Substitutions in a minibinder against Corynebacterium gerontici peptide deformylase

The starting design is a helical, 88-residue minibinder set against peptide deformylase from Corynebacterium gerontici. All structures and binding outcomes here are a computer model's predictions, not measurements.

Target sequence: MICGDEVLHTPTQEVTEPVEELSQLIADMYETMEAAHGVGLAANQIGVNKRIFVYNCPDDEGHMHRGCFINPTLETSEIPETMPADDGSDDEGCLSLPGEGFPTGRASWAKVTGLNEHGEQVEVEGTGFLARCFQHEVGHLNGYVYTDMLIGRYARQAKKAIKRNGWTTGGQTWMPGVDPDPFGW

Starting binder: RSIGEYMRIFSHLDEVTLEELREYIRLGKELLRDVIPKISPHKIRDAEEFLRELTRIERAGGSEEDLEEFRRVMRRVIVELLPPFGRQ

Computed backbone of the complex, before any changes:
């Protein structure tokens, strides 16, 4: 995982090459997400400037959803302007801000459209945590990190955490399965 | 196995067959034992109850009803005990 690098803050390049040329990258992304114990991974989190994300994410009923999106388009319901819940239900974290987590306001519904790893046009809807995952990953591909979405005290806390960890200048990395898990797992 | 590996395995709960039920119960119990040292202390009792629920299903003999009960238990484990949001 990369932390604080410019590629995390720049919109990713759309994929124009044939899907079969991406097979190894996508396999590596699935393996990296699994080793990181992650529910989602965007290609720019591993330093690859391509509009691709993978996910393996539960919905609020415990059903797991797994797949890949190439050149995704995102549609959402209204994003709340109120403070997110402080009971854990709105908690969000990022593999590129290792060991941190903050309540984050997200739309309750999201739909992603794009190509999968087989070159098929696919469309997936989600609510709750799955919708959060889709918004998070497409946010990465658009050059955002979830801390850009924070409000009030959580925005201030995240700004301090980012400065304290040095995630403003790039060059920091951690390796899932090699380095100690920064979230304690 | 890692938490991520279990999440991949349990991505296919609806596709688990009666033939596979006993093996998947074993995997579910393995997951629960692996997460107990890592979860908040106030959730350990919940994890131990999930272990007892899986043991009851294992002893019940492998009906379609047992398979569906297994799926319900594992969906609750995923929602209540796994860390769904620290990992994006």
């Amino acid at each position: 995982m990369i932390c604080g690098d410019e590629v995390l803050h720049t919109p990713t390049q759309e994929v124009t090459e044939p899907v079969e040329e991406l097979s190894q990258l996508i396999a590596d992304m699935y393996e990296t997400m699994e080793a990181a114990h992650g529910v989602g991974l965007a290609a720019n989190q591993i330093g690859v400037n391509k509009r691709i994300f993978v996910y393996n994410c539960p919905d609020d009923e415990g059903h797991m959803h797994r797949g890949c999106f190439i050149n995704p388009t995102l549609e959402t319901s209204e994003i709340p302007e109120t403070m997110p819940a402080d009971d854990g239900s709105d908690d969000e974290g990022c593999l590129s801000l290792p060991g941190e987590g903050f309540p984050t306001g997200r739309a309750s519904w999201a739909k992603v459209t794009g190509l999968n790893e087989h070159g098929e046009q696919v469309e997936v809807e989600g609510t709750g945590f799955l919708a959060r995952c889709f918004q998070h990953e497409v946010g990465h591909l658009n050059g955002y990190v979830y801390t850009d979405m924070l409000i009030g005290r959580y925005a201030r806390q995240a700004k301090k955490a980012i400065k304290r960890n040095g995630w403003t200048t790039g060059g920091q990395t951690w390796m899932p399965g090699v380095d100690p898990d920064p979230f304690g797992w | 196995r890692s938490i991520g590996e279990y999440m991949r395995i349990f991505s296919h709960l609806d596709e688990v067959t009666l033939e596979e039920l006993r093996e998947y119960i074993r995997l579910g119990k393995e997951l629960l034992r692996d997460v107990i040292p890592k979860i908040s202390p106030h959730k350990i009792r919940d994890a131990e109850e999930f272990l007892r629920e899986l043991t009851r299903i294992e002893r019940a003999g492998g009906s379609e009803e047992d398979l569906e009960e297994f799926r319900r238990v594992m969906r609750r484990v995923i929602v209540e005990l796994l860390p769904p949001f620290g990992r994006q």

The binder docks mainly through helix 1, helix 4 and its C-terminal tail. Helix 1 lies along target E34, H37, N56 and M64, while helix 4 covers the target's P58 to M64 stretch and reaches its D91 and F129. In the tail, R87 forms a salt bridge with target D181, and Q88 rests against target V39, C133 and H136. Binder I3, V35, K38 and P83 gather around target W185.

Variant 1. R8->Y in helix 1 and S40->K in a loop are together predicted to boost binding greatly. R8 had a salt bridge with target E34. Y8 still touches that residue, adds target H37, G38 and N56, and hydrogen-bonds to the G38 backbone. K40 reaches target D87, where serine made no lasting contact, and binder E5 no longer sits near the like charge of target E34. Either the ring's broader fit or the new charge beside an acidic loop could explain the gain. Both substitutions pass into the new parent.

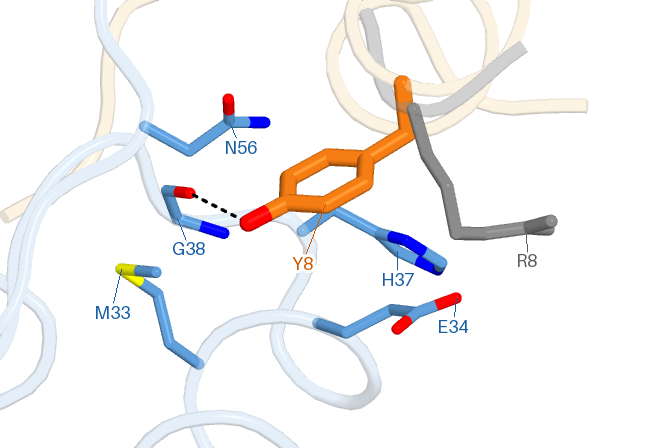
R8->Y near target M33, E34, H37, G38 and N56, with the old binder laid onto the new pose, the old side chain gray, the new one orange and target residues blue. The close-ups each come from a single predicted structure, whose polar contacts are dashed; a bond that most other predictions lack is treated as absent in the text.

Variant 2. K40->L is strongly disfavored by the calculation. Leucine touches target D87 just as lysine does, but brings no charge. The loss suggests that this acidic loop rewards a positive partner more than hydrophobic contact. The parent keeps K40.

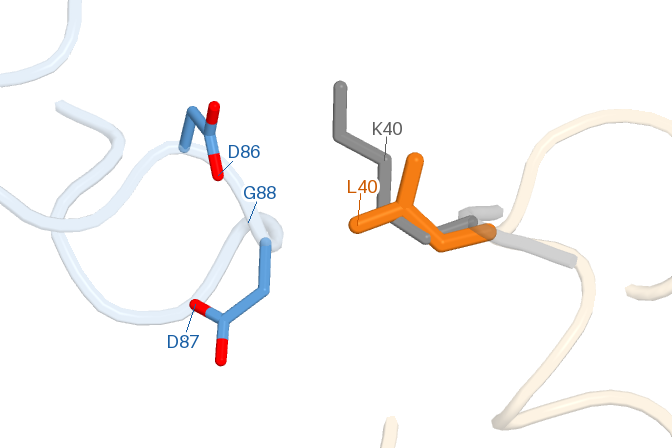
K40->L beside target D86, D87 and G88.

Variant 3. With R75->H and F85->Q, both in helix 4, the design is far less likely to bind, by the model. In the parent, R75 lies against target G62 and hydrogen-bonds to target H63, while F85 meets target W185 through packing and a backbone hydrogen bond. The variant cannot be placed reliably, so its contacts offer no explanation. Neither substitution is kept.

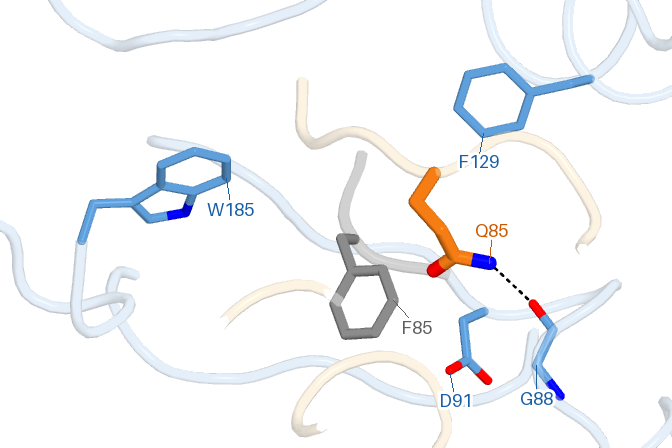
F85->Q with target G88, D91, F129 and W185.

Variant 4. Pairing E5->R with K40->R is predicted to diminish binding. R40 gains a salt bridge to target D91 and hydrogen bonds to the backbone of target D86 and D87. In helix 1, however, R5 only grazes target H37, which E5 rested on, and Y8 loses target E34, H37 and its bond to G38. Disruption there may outweigh the richer loop contacts, though the two effects cannot be separated. The parent stands.

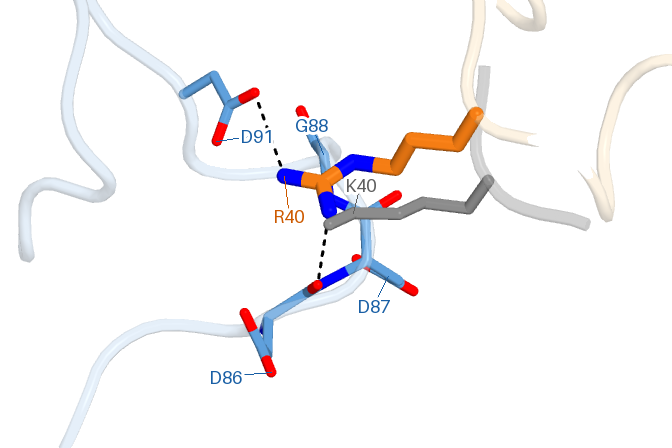
K40->R beside target D86, D87, G88 and D91.

Variant 5. The calculation heavily disfavors I3->F, at the start of helix 1. Both side chains touch target W185, but with phenylalanine present, binder Y8 again loses target E34, H37 and the G38 hydrogen bond. The bulkier ring plausibly shifts the helix out of its seat. It is not carried forward.

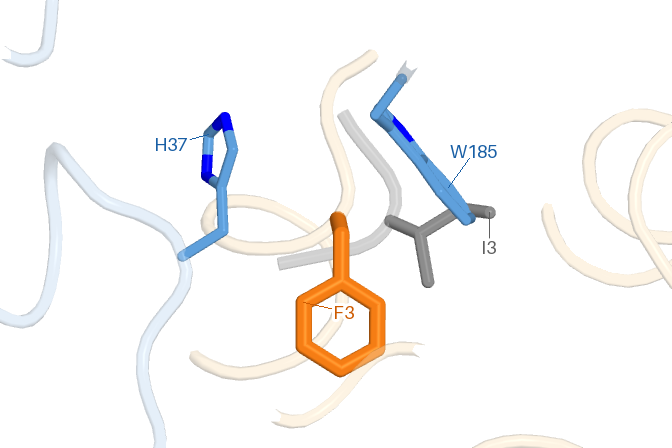
I3->F near target H37 and W185, with the old binder laid onto the new pose.

Variant 6. I3->P makes the design more likely to bind, by the model. Proline keeps the contact with target W185, binder S2 joins it there, and K40 extends to target G88, although binder F85 and R87 give up hydrogen bonds to W185. Proline is generally well tolerated in a helix's first turn, and its compact ring may fit the tryptophan without crowding. This variant becomes the parent.

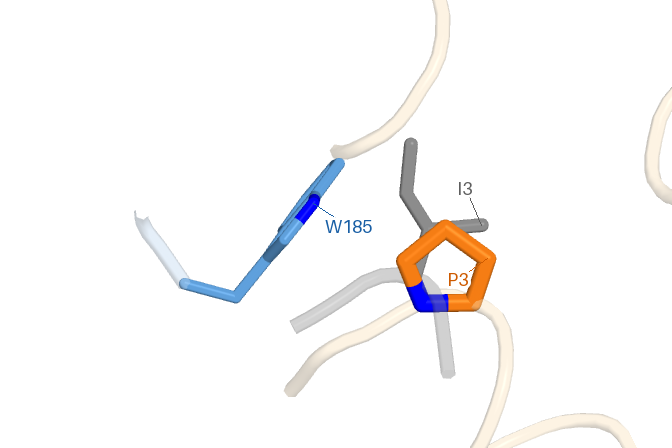
I3->P against target W185.

Variant 7. K38->I in a loop, combined with F85->W, is predicted to diminish binding sharply. Both positions still touch target W185. Elsewhere, binder M7 loses target P58, Y8 loses target H37 and K40 loses target D87. Such scattered losses suggest that altered packing around W185 displaces the binder, but this variant alone cannot say which substitution does it. The pair is dropped.

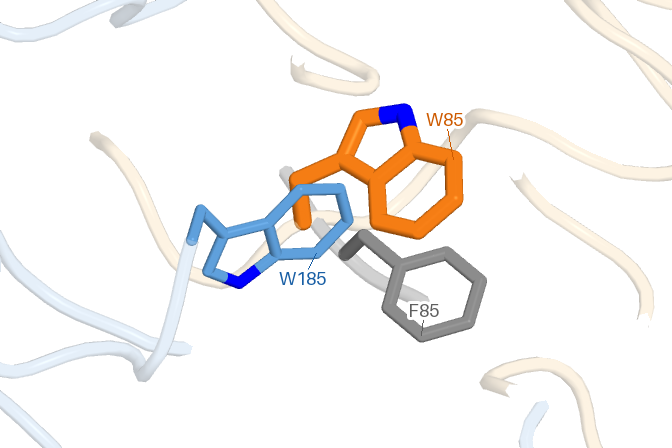
F85->W against target W185.

Variant 8. K38->I alone leaves predicted binding essentially unchanged. Isoleucine lies against target W185 as lysine did, so the charge here seems dispensable. The previous loss therefore points to the larger ring of F85->W, by itself or in combination with I38. The parent retains K38.

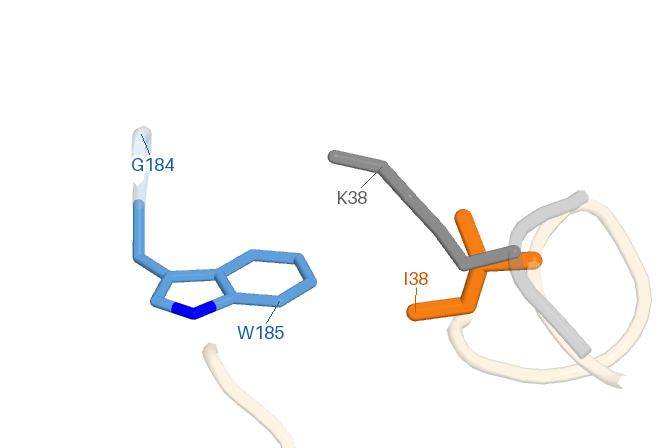
K38->I beside target G184 and W185.

Variant 9. By the model, K38->D with R87->K leaves the design much less likely to bind. D38 all but loses contact with target W185. K87 keeps the backbone hydrogen bond to target V39 and still touches target L95 and F183, but lacks arginine's salt bridge to target D181 and its hydrogen bond to the target A36 backbone. Lysine's single amine probably cannot stand in for the branched guanidinium group. Either substitution may contribute, and neither is kept.

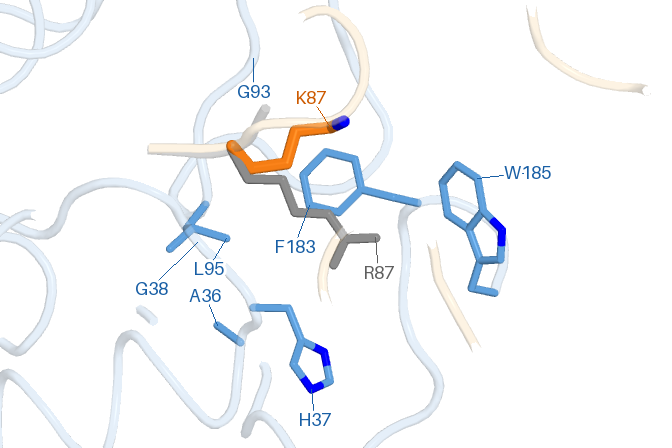
R87->K among target A36, H37, G38, G93, L95, F183 and W185.

Variant 10. I78->M in helix 4 and G86->L in the tail are, as a pair, neither favored nor disfavored by the calculation. M78 touches target P58, as I78 did. Where glycine only brushed target G93 and F129, L86 settles against target V39, P58 and F129. Helix 1 trades contacts, with F10 gaining target M64 while M7 loses target P58 and Y8 loses target E34. Gains and losses may cancel, and the parent stays.

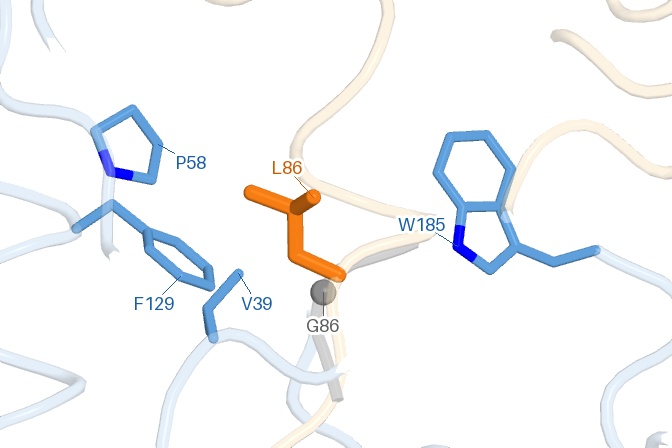
G86->L with target V39, P58, F129 and W185.

Variant 11. On its own, G86->L is about as likely to bind as the parent, by the model. Leucine again covers the hydrophobic patch of target V39, P58 and F129, and binder M7 again loses P58. The new side chain may simply exchange one contact for others. G86 is retained.

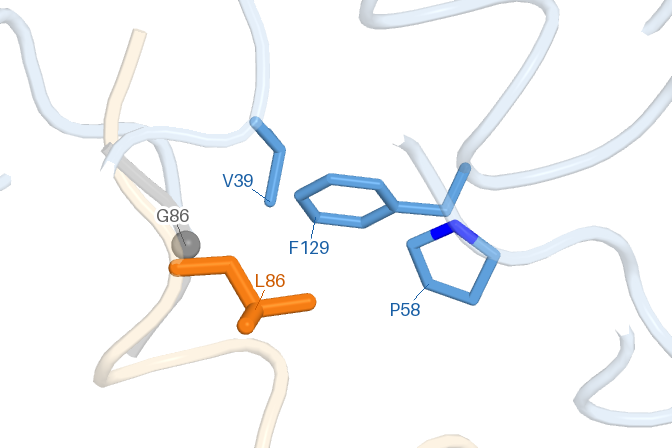
G86->L against target V39, P58 and F129.

Variant 12. I78->M alone is predicted to diminish binding substantially. Methionine still touches target P58, but helix 1 rearranges: S2 loses target W185, E5 loses target H37 and M7 loses target P58, while binder P3, G4 and Y6 pick up contacts. Branched isoleucine may brace this region better than flexible methionine. Since variant 10 carries M78 at no net cost, L86 appears to compensate, perhaps through its own contact with P58. The parent keeps I78.

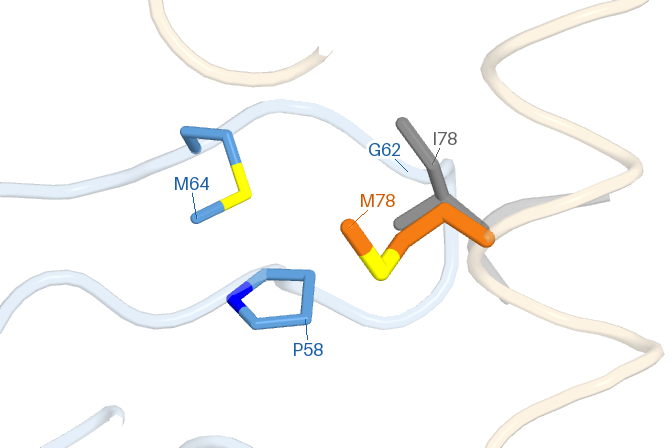
I78->M near target P58, G62 and M64.

Variant 13. Q88->F, at the C-terminus, is disfavored by the calculation. Phenylalanine keeps target V39, C133 and H136 and the backbone bonds to target Q45 and G93. It adds target E92, F129 and R132 and a backbone bond to target L95, but loses target G40, while binder K40 leaves target G88. The contacts do not readily explain the decline, though this partly polar pocket may prefer an amide. Q88 stays.

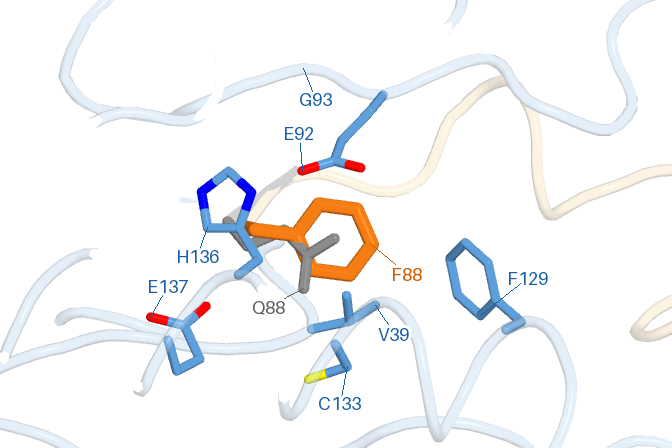
Q88->F among target V39, E92, G93, F129, C133, H136 and E137.

Variant 14. R87->H makes binding far less likely, by the model. Like lysine, histidine holds the backbone bond to target V39 and the contacts with target L95 and F183, yet misses target D181 and A36. This single substitution supports the inference that arginine's reach and charged, hydrogen-bonding tip matter. The parent is unchanged.

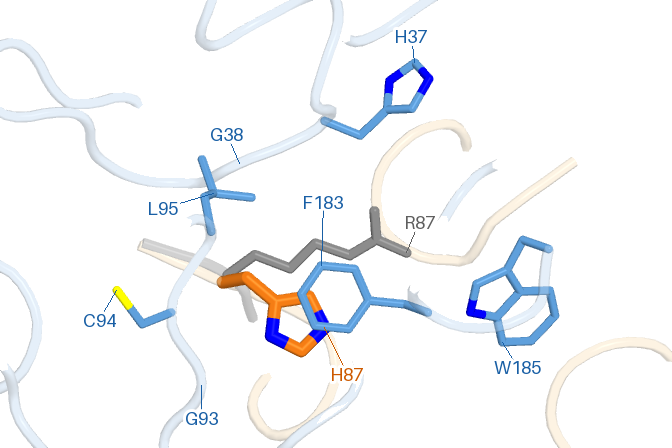
R87->H among target H37, G38, G93, C94, L95, F183 and W185.

Variant 15. R87->F is predicted to diminish binding severely. Arginine's links to target A36, V39 and D181 give way to packing on target V39, E92, F129, R132, C133 and H136. This overlaps the pocket used by binder Q88, which loses V39. The ring seems to pull the tail out of register while supplying none of arginine's polar bonds. R87 is retained.

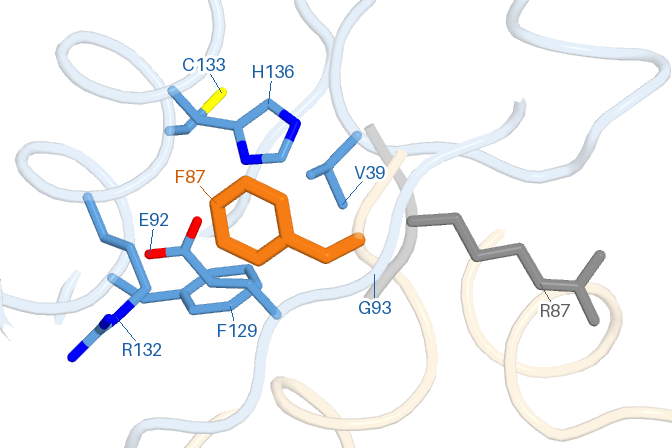
R87->F among target V39, E92, G93, F129, R132, C133 and H136.

Variant 16. The calculation disfavors D14->E with T17->S, both in a binder loop. Neither original residue has a lasting target contact, nor does S17, and E14 only skims target H63. Binder R75 loses its hydrogen bond to that histidine, so the longer glutamate may interfere, although an effect of S17 on the fold is also possible. Both are set aside.

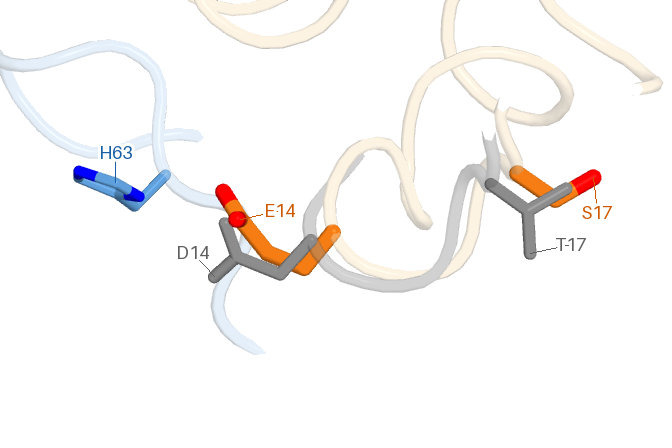
D14->E and T17->S, with target H63.

The best design is variant 6, which carries I3->P, R8->Y and S40->K and is far more likely to bind than the starting design, by the model.

Final binder: RSPGEYMYIFSHLDEVTLEELREYIRLGKELLRDVIPKIKPHKIRDAEEFLRELTRIERAGGSEEDLEEFRRVMRRVIVELLPPFGRQ

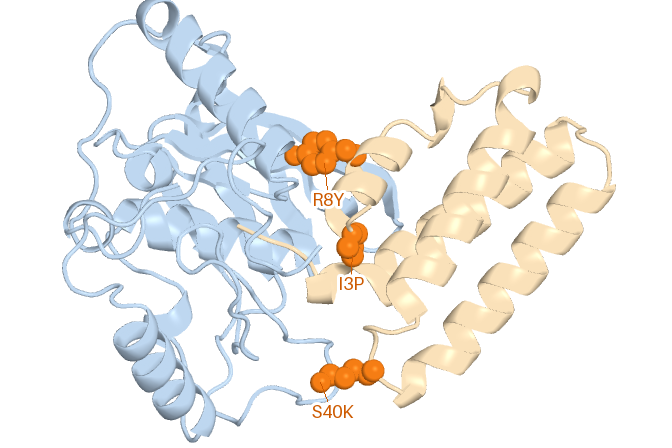
The final complex, with the target pale blue, the binder pale orange and side chains that differ from the start as orange spheres.

Against this target, the predictions favor a tail anchored by polar bonds. Arginine at binder position 87 links target D181 and A36, and every variant replacing it falls well behind. Glutamine is preferred to phenylalanine at 88. Tyrosine at 8, against target E34, H37 and G38, is favored together with lysine at 40, beside target D87, where leucine is a poor substitute. Around target W185, the model prefers compact proline at 3 and supports keeping phenylalanine at 85. Along helix 4, it favors isoleucine at 78 on target P58 and designs that preserve the bond from R75 to target H63. Isoleucine at 38 and leucine at 86 are tolerated without gain.

The predictions argue against larger rings near target W185, methionine at 78 without leucine at 86, and changes that cost Y8 its hydrogen bond. Extra contacts at one position are a poor guide to predicted binding, so each substitution is best judged with what it does to the rest of the interface.